Minibinder edits against a peptidase C51 domain from Symbiodinium natans

The starting design was a 63-residue minibinder with three helices, set against a peptidase C51 domain-containing protein from Symbiodinium natans. All structures were computer models, and the binding effects were predicted from them rather than measured.

Target sequence: MTTAAQPAEPVEAAIEYALKLSGVPYGWWRGGDIPKKAPMWAEDGPAPAPEMVESCNCAGLTNLMLRSVGQPLPSHKDNGCGGTGAYGAVYASVWQSFDLETIYPRGTLLLRKYRSVEDQGHVAVVLEPAGRDAKVLQSHCAGFPSTSPGVNATYTVAESHCGGYYEFAVLPTDWLQPARSGQPASA

Starting design: MGKKLTREELIELAKKIIKKMRKEYGDKLEFEFLVEQAGNHFEEQPYSEESFKEVVKILREEF

Structure prediction before any mutation:
Amino acid sequence: MTTAAQPAEPVEAAIEYALKLSGVPYGWWRGGDIPKKAPMWAEDGPAPAPEMVESCNCAGLTNLMLRSVGQPLPSHKDNGCGGTGAYGAVYASVWQSFDLETIYPRGTLLLRKYRSVEDQGHVAVVLEPAGRDAKVLQSHCAGFPSTSPGVNATYTVAESHCGGYYEFAVLPTDWLQPARSGQPASA
Amino acid sequence: MGKKLTREELIELAKKIIKKMRKEYGDKLEFEFLVEQAGNHFEEQPYSEESFKEVVKILREEF
Repeated sequence: MTTAAQPAEPVEAAIEYALKLSGVPYGWWRGGDIPKKAPMWAEDGPAPAPEMVESCNCAGLTNLMLRSVGQPLPSHKDNGCGGTGAYGAVYASVWQSFDLETIYPRGTLLLRKYRSVEDQGHVAVVLEPAGRDAKVLQSHCAGFPSTSPGVNATYTVAESHCGGYYEFAVLPTDWLQPARSGQPASA
Repeated sequence: MGKKLTREELIELAKKIIKKMRKEYGDKLEFEFLVEQAGNHFEEQPYSEESFKEVVKILREEF
């Protein structure tokens, strides 16, 4: 009998899992000169215990959130699996244009789609319904927009947007749904 | 299975990654940063795992 111990909502369960990753370094590979298999590359199945996560990149964080609540990773024939391009393609039917003055609910995904090696995408997760002043949870590399790489909730929506960065928002119920059917999460 | 890239395509990709990363990191660039960038790129592409392993080898040779 597991219902008495279940998280209140899948959205909250995913965020609770992700917050336990605070301080995990940026990256998707866990060491070695030539990785045998990228740990979060196109991998479905249960999320690992948070203390076993040695690194994650921006979409790695949100992929782990999906896995933590039993949702599929976004996958698309032209964009692969688990990257910001796949997020854009799969959630296209449900995403909204980003607007800095909109008050997004906790768990909203903010997205910039992948463009090229030189201009890669990004994702972040809204932690509170405080509009531009809301904190976001993200994993980012050095130099973007700070010198503190890895999983953190240091920056607001406005700070991480930097006047033009995010393109789209996906409401929490549209990507962190409990059902495995994937409609609307399956484009 | 994903798209298999030719060796020439993988060399061109490796050079783009090295050029980008040298611009961003200068003297502080490390091989591990190159592998991370290749991994980030391959997450966005329907490329084969074999091609990823090969580009990592090429990155080591070119770096």

The binder lay with its second helix across a loop-rich face of the target. Along that helix, Gln37 hydrogen-bonded to target Gln120, Asn40 to target Tyr26 and Asn57, His41 to target Tyr114, Glu43 to target Asn57, and Glu44 to target Thr84 and Gly85. Lys20 reached from the first helix to target Val117, while the third helix rested near target Trp28 and Asp33. Every edit was made in the binder, and each mutant was compared with the parent, meaning the best design up to that point.

With F42L and R60Y, predicted binding to the target got worse. Binder Phe42, in the second helix, had no regular target contact, whereas Arg60 in the third formed a salt bridge with target Asp33. Tyrosine cannot supply that positive charge, but the mutant could not be placed reliably on the target, so the cause stayed uncertain.

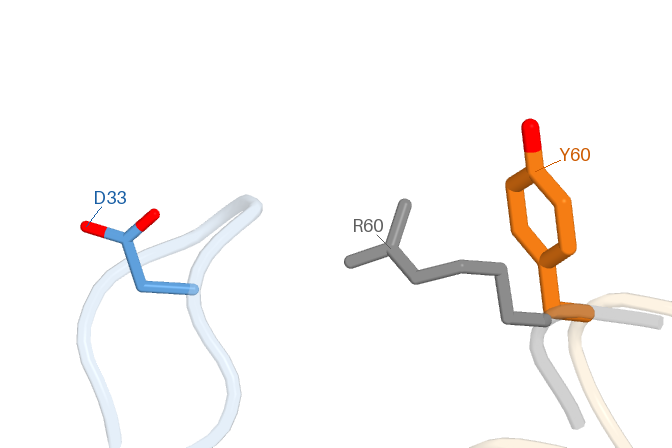
R60Y beside target Asp33, with the old side chain in gray, the new one in orange and target residues in blue. In every panel, a dashed line is a polar contact in that particular model; only those that persist from model to model count as bonds in the text.

Against the target, the H41R and P46Y mutant was predicted to perform far worse than the parent. Binder His41 had hydrogen-bonded to target Tyr114 and nestled against it and Val117, while Pro46, in the loop after the second helix, touched target Asp78. Both replacements were larger and may not have fitted, though no dependable bound structure emerged to show this.

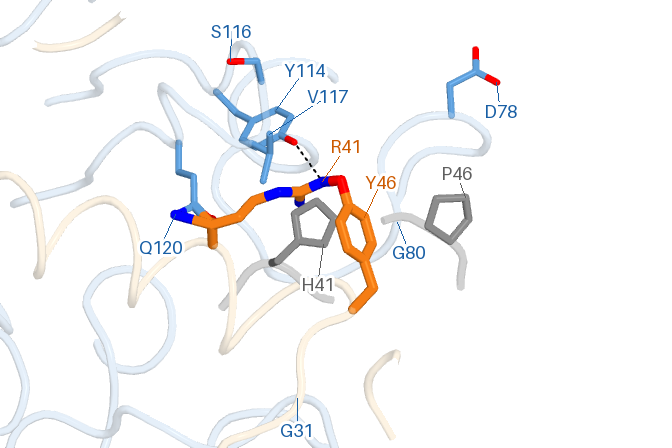
H41R and P46Y with target Asp78, Gly80, Tyr114 and Val117.

The K20W, G39L and R60Y edits reduced predicted affinity. Binder Trp20 lay against target Glu118, giving up the lysine's hydrogen bond to the Val117 backbone, and Tyr60 lost the salt bridge. In the second helix, where Gly39 had only grazed target Trp28, leucine pressed against target Trp28 and Trp41. Binder Phe52 meanwhile came away from target Trp28 and Pro35, so the added bulk may have displaced existing contacts.

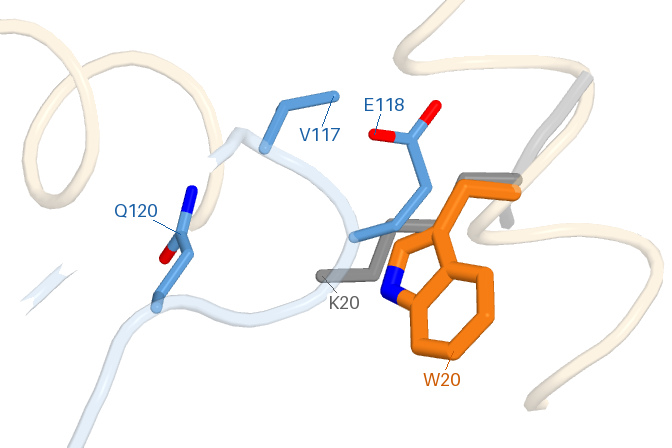
K20W with target Val117, Glu118 and Gln120.

In the Q45M and P46N mutant, the modelled bond with the target was about as strong as in the parent. At the end of the binder's second helix, Met45 rested on target Tyr114, which glutamine had only brushed, and Asn46 moved from target Asp78 to Gly80. Binder Ile17 gained contact with target Val117, but Glu43 lost its hydrogen bond to target Asn57. The gains and losses may have cancelled, and the edits were not kept.

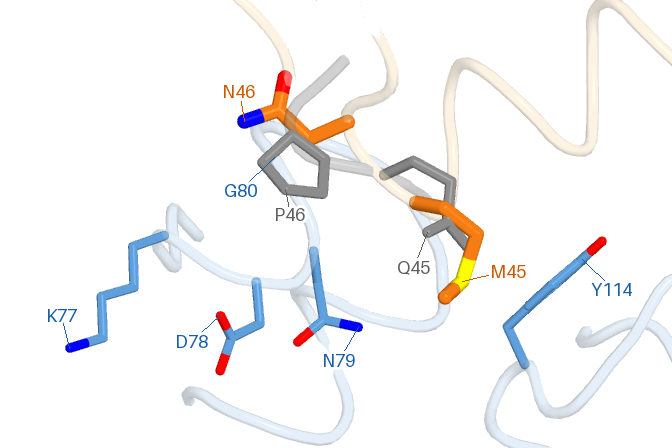
Q45M and P46N with target Asp78, Asn79, Gly80 and Tyr114.

Next to the parent, the mutant carrying I17T, K20R and F42W was predicted to bind worse. Binder Ile17 and Lys20 both faced target Val117 from the first helix, and Phe42 had no lasting contact. Threonine offers a valine less nonpolar surface than isoleucine does, but the mutant's placement was too uncertain to single out any edit.

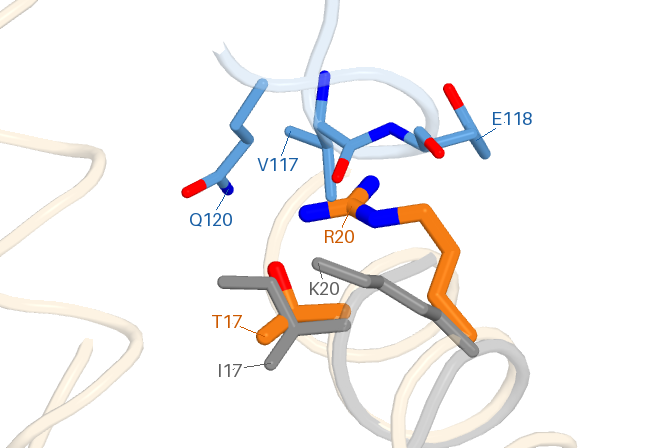
I17T and K20R near target Val117 and Glu118, with the mutant laid onto the parent's pose.

When K20H and E43Q were applied, binding was predicted to strengthen. Binder His20 lost the lysine's backbone hydrogen bond but lay against target Val117 and Glu118, and Ile17 settled onto Val117 too. Binder Gln43 kept the hydrogen bond to target Asn57, added one to the Gly82 backbone, and fitted against target Trp41, Gly82 and Gly83. A neutral amide can donate to a backbone carbonyl where a carboxylate cannot, which may have helped, although the edits were not tested apart. This mutant became the parent.

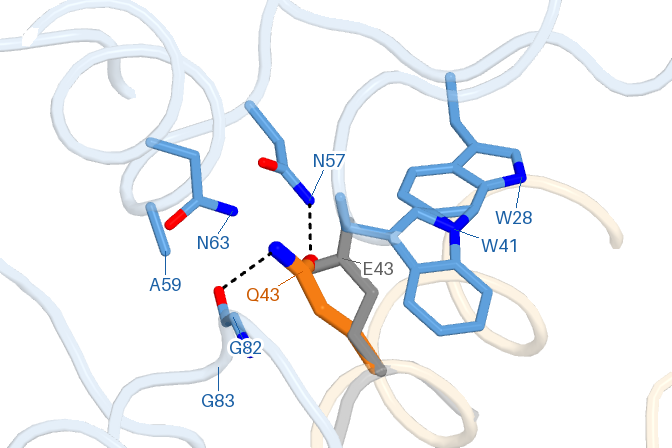
E43Q with target Trp41, Asn57, Gly82 and Gly83.

As for G39W and H41R, predicted binding got far worse. The edits put a large ring where binder Gly39 skimmed target Trp28, and a long, charged side chain where His41 met target Tyr114 and Val117. Crowding was plausible at either site, but the model found no trustworthy way to seat the mutant.

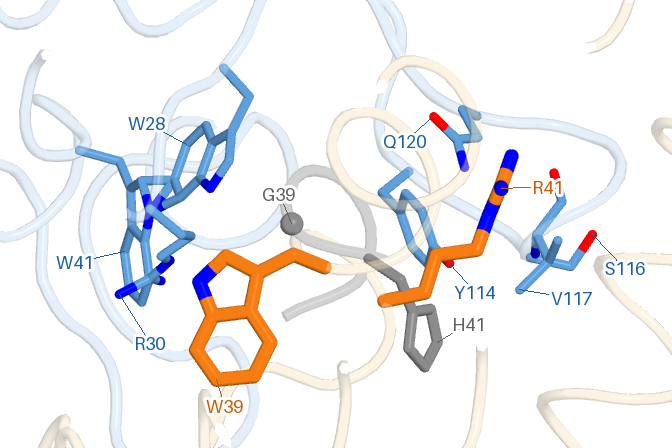
G39W and H41R near target Trp28, Tyr114 and Val117, with the mutant laid onto the parent's pose.

The L13F and Q43N mutant performed far worse than the parent in the predictions. In the binder's first helix, Phe13 made fuller contact with target Val117 than leucine had, while His20 lost Val117 and Lys16 lost target Glu118. Binder Asn43 still touched target Trp41 but no longer hydrogen-bonded to Asn57 or Gly82. Asparagine carries the same amide as glutamine on a shorter stem, which suggested that reach mattered here.

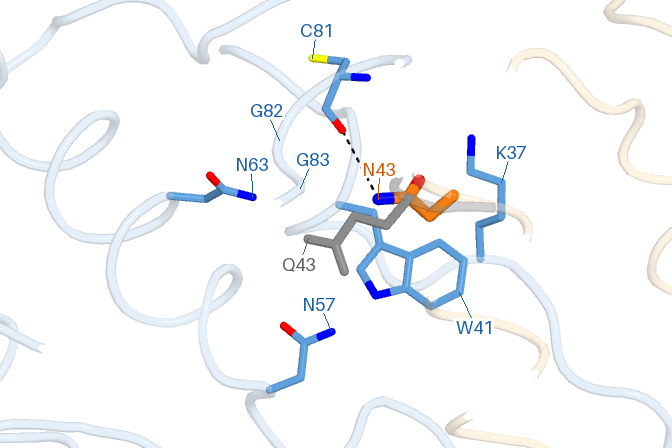
Q43N with target Trp41, Asn57, Gly82 and Gly83.

The I17V and Q43S edits greatly reduced predicted affinity. Binder Val17 only skimmed target Val117, which isoleucine had leaned on, and His20 also lost that contact. Binder Ser43 retained target Trp41 but neither of the glutamine's hydrogen bonds. Both side chains were probably too short for their partners.

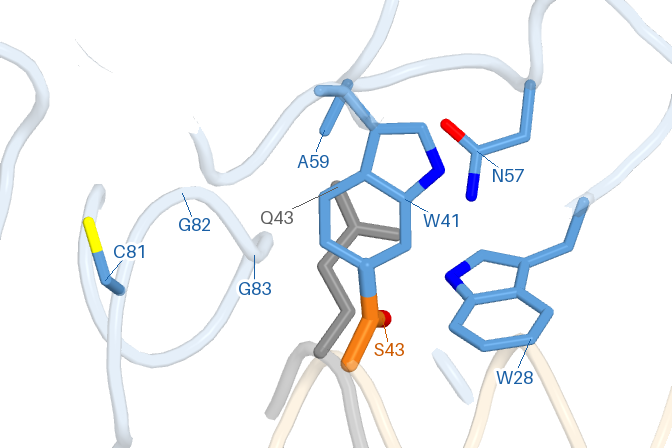
Q43S with target Trp41, Asn57, Gly82 and Gly83.

In the E36N and P46Q mutant, the computed bond with the target was stronger than in the parent. In the binder's second helix, Asn36 stayed against target Gly27 and added a hydrogen bond to the Trp28 backbone. Binder Gln46 moved from target Lys77 and Asp78 to Gly80. Binder Gln37 and Asn40 both gained hydrogen bonds to target Gln120, although Gln43 lost its bond to target Asn57, and His20 and His41 lost some packing. The helix seemed to have settled into a better polar fit, and both edits were carried forward.

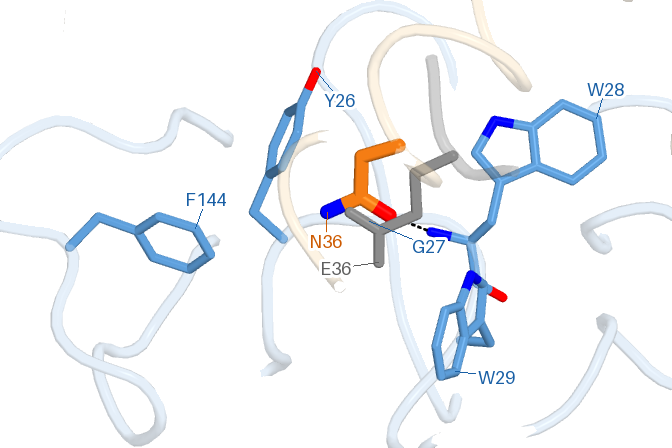
E36N with target Tyr26, Gly27, Trp28 and Trp29.

Compared with this new parent, the Y25L, F31L and E44Q mutant was expected to bind worse. Binder Leu25, at the end of the first helix, brushed target Ala142 and Gly143 instead of Cys141, and Leu31 in the second helix kept the phenylalanine's contact with target Trp29. Binder Gln44 preserved most of the glutamate's contacts but lost the hydrogen bond to the target Thr84 backbone. Backbone NH groups at the start of a helix, as here, suit a negative charge, so removing it may have been costly.

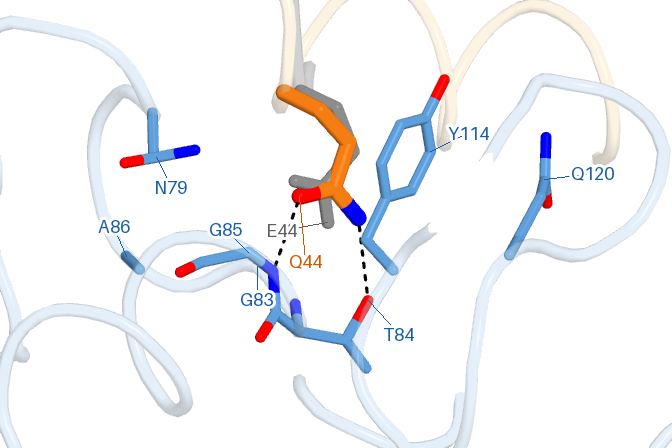
E44Q with target Gly83, Thr84, Gly85 and Tyr114.

With N40E and K57I applied, the interaction was predicted to weaken. Binder Asn40 had hydrogen-bonded to target Tyr26, Trp28, Asn57 and Gln120, and glutamate kept only Asn57. Binder position 57, in the third helix, had no consistent contact before or after. The likelier cause was therefore the loss of a compact amide able both to donate and to accept hydrogen bonds.

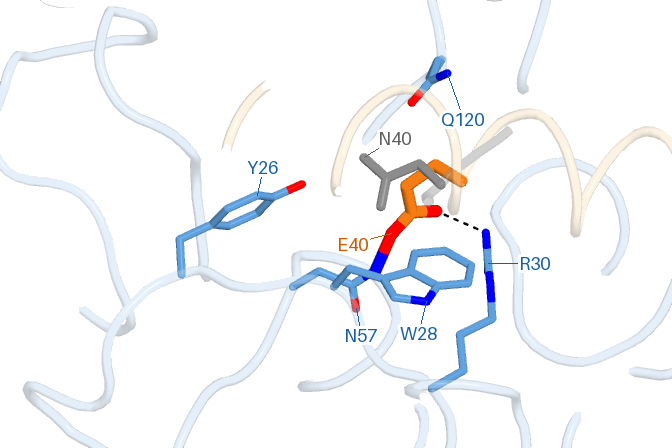
N40E with target Tyr26, Trp28, Asn57 and Gln120.

For Q43F and Q46P, modelled binding got far worse. In the parent, binder Gln43 now hydrogen-bonded to target Trp41 and the Cys81 backbone. Phenylalanine spread over target Trp41, Ala42, Gly82 and Gly83 but could form neither bond. The restored binder Pro46 only grazed target Gly80 and nearby residues, and Gln37 lost its packing against target Gln120. Extra nonpolar contact apparently did not make up for these losses.

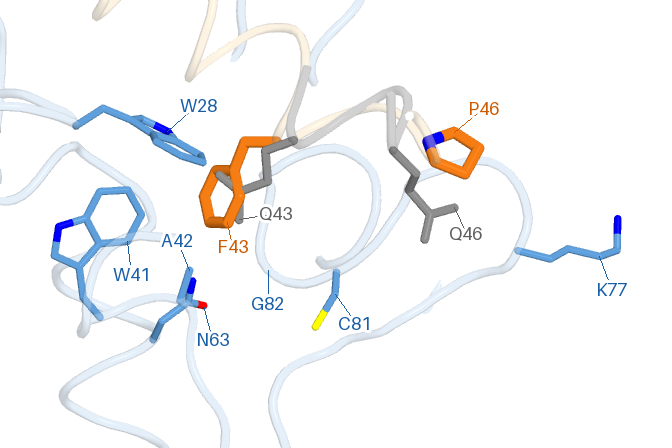
Q43F and Q46P with target Trp41, Ala42, Lys77 and Cys81.

Against the target, the Y25K and F33V mutant was computed to perform worse than the parent. Binder Lys25 gained a hydrogen bond to the target Ala142 backbone, where tyrosine had made only glancing contact with Cys141. In the second helix, however, Val33 lost the phenylalanine's contact with target Phe144, and Gln37 lost its hydrogen bond to the target Val117 backbone and its packing against Gln120. The aromatic ring may have helped hold this stretch in place.

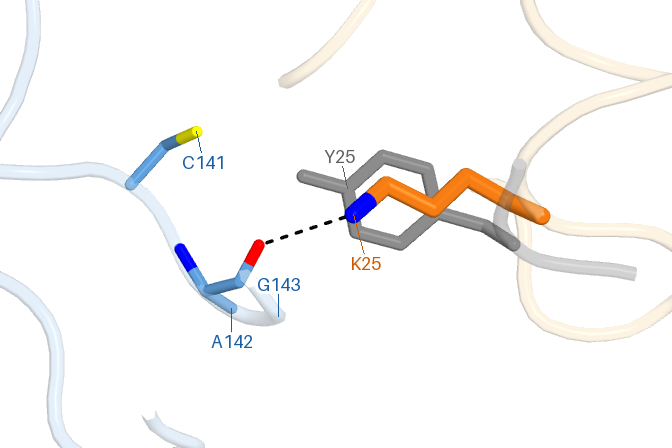
Y25K with target Cys141, Ala142 and Gly143.

The G39H and E44H edits sharply lowered predicted affinity. Binder His39 pressed against target Trp28, while His44 kept its hydrogen bonds to target Thr84 but lost the one to the Gly85 backbone. This fitted both a preference for a carboxylate at binder position 44 and a lack of room at 39, without distinguishing between them.

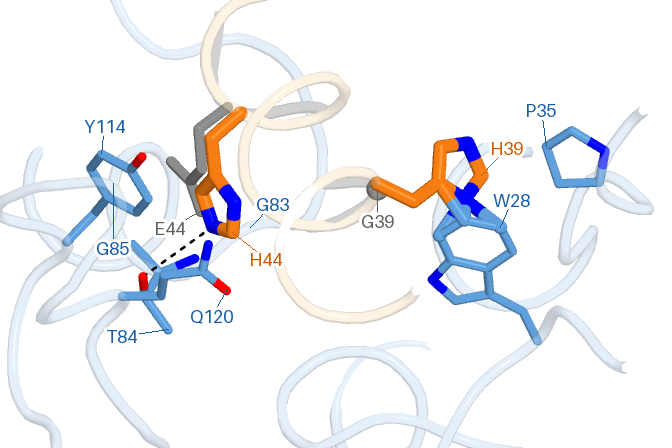
G39H and E44H with target Trp28, Thr84, Gly85 and Tyr114.

In the Q37N and Q43F mutant, the predicted bond with the target was weaker than in the parent. The shorter binder Asn37 still hydrogen-bonded to target Gln120 but no longer reached the Val117 backbone. Binder Phe43 touched target Trp28, Ala42 and Cys81 through Gly83, again at the expense of the glutamine's hydrogen bonds. Either loss could have contributed.

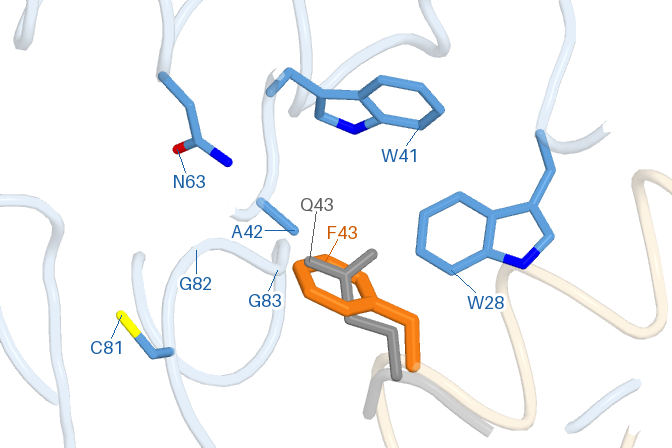
Q43F with target Trp28, Trp41, Ala42 and Cys81.

Next to the parent, the M21K, Y25L and K53D mutant was predicted to bind better. In the binder's first helix, Lys21 came just within reach of target Cys141 and Ala142, where methionine had no regular contact, and Leu25 settled against Ala142. In the third helix, Asp53 gave up the lysine's contact with target Ile34. Leucine suits a small nonpolar patch, but Y25L had also appeared in a mutant that fared worse, and these modest changes did not clearly explain the gain. This mutant became the parent.

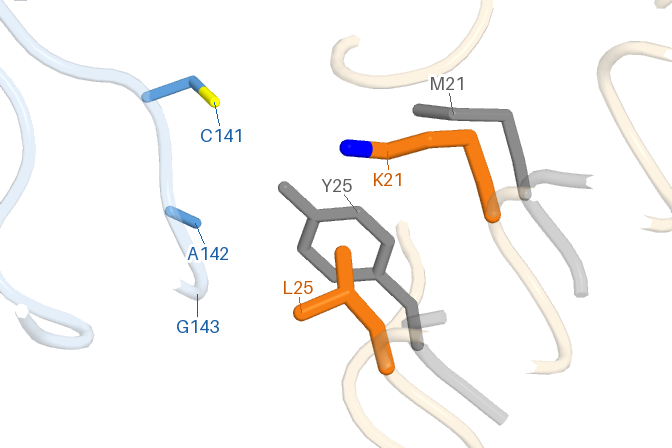
M21K and Y25L with target Cys141, Ala142 and Gly143.

When L25W, G39L and N40W were applied, binding was expected to weaken greatly. Binder Trp25 covered target Ala142 and Gly143, and Leu39 met target Trp28 and Trp29. Binder Trp40 kept the hydrogen bond to target Tyr26 but merely lay against Asn57 and Gln120. Binder Asn36, Gln43 and Gln46 also lost their hydrogen bonds to the backbones of target Trp28, Cys81 and Lys77, respectively. The bulk probably pushed the helix out of its polar fit.

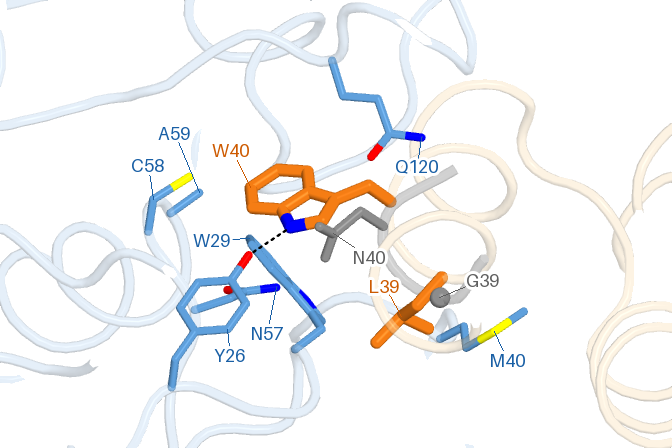
G39L and N40W with target Tyr26, Trp29, Asn57 and Gln120.

The best design overall carried K20H, M21K, Y25L, E36N, E43Q, P46Q and K53D. It was predicted to bind far better than the start, and its interface was modelled with confidence.

Final design: MGKKLTREELIELAKKIIKHKRKELGDKLEFEFLVNQAGNHFQEQQYSEESFDEVVKILREEF

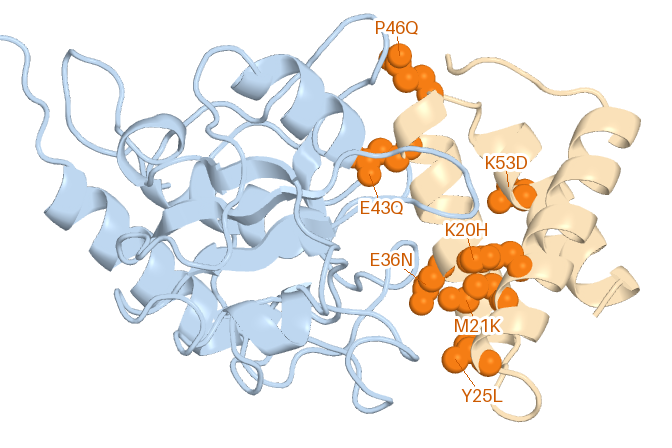
The final complex, with the target in pale blue, the binder in pale orange and the side chains that differ from the start as orange spheres.

The predictions favored a polar second helix whose side chains were the right length to reach the target's loops. Binder Asn36 met the target Trp28 backbone, Gln37 met Val117 and Gln120, and Asn40 linked Tyr26, Asn57 and Gln120. Binder His41 paired with target Tyr114, Gln43 with Trp41 and the Cys81 backbone, and Glu44 with the helix start at Thr84 and Gly85. In the following loop, Gln46 reached the target Lys77 backbone. Around this core, the favored design placed binder Leu13, Ile17 and His20 against target Val117 or Glu118, Leu25 and Phe33 against target Ala142, and Phe52 against target Trp28 and Trp29.

The predictions disfavored mutants that replaced binder Gly39 with something larger, put arginine at 41, replaced Asn40 or Glu44, shortened residue 17 or 37, or made residue 43 short or aromatic. Because edits always came in groups, these were patterns rather than isolated effects. Across them, keeping the hydrogen bonds of the second helix appeared to matter more than covering extra surface with large side chains.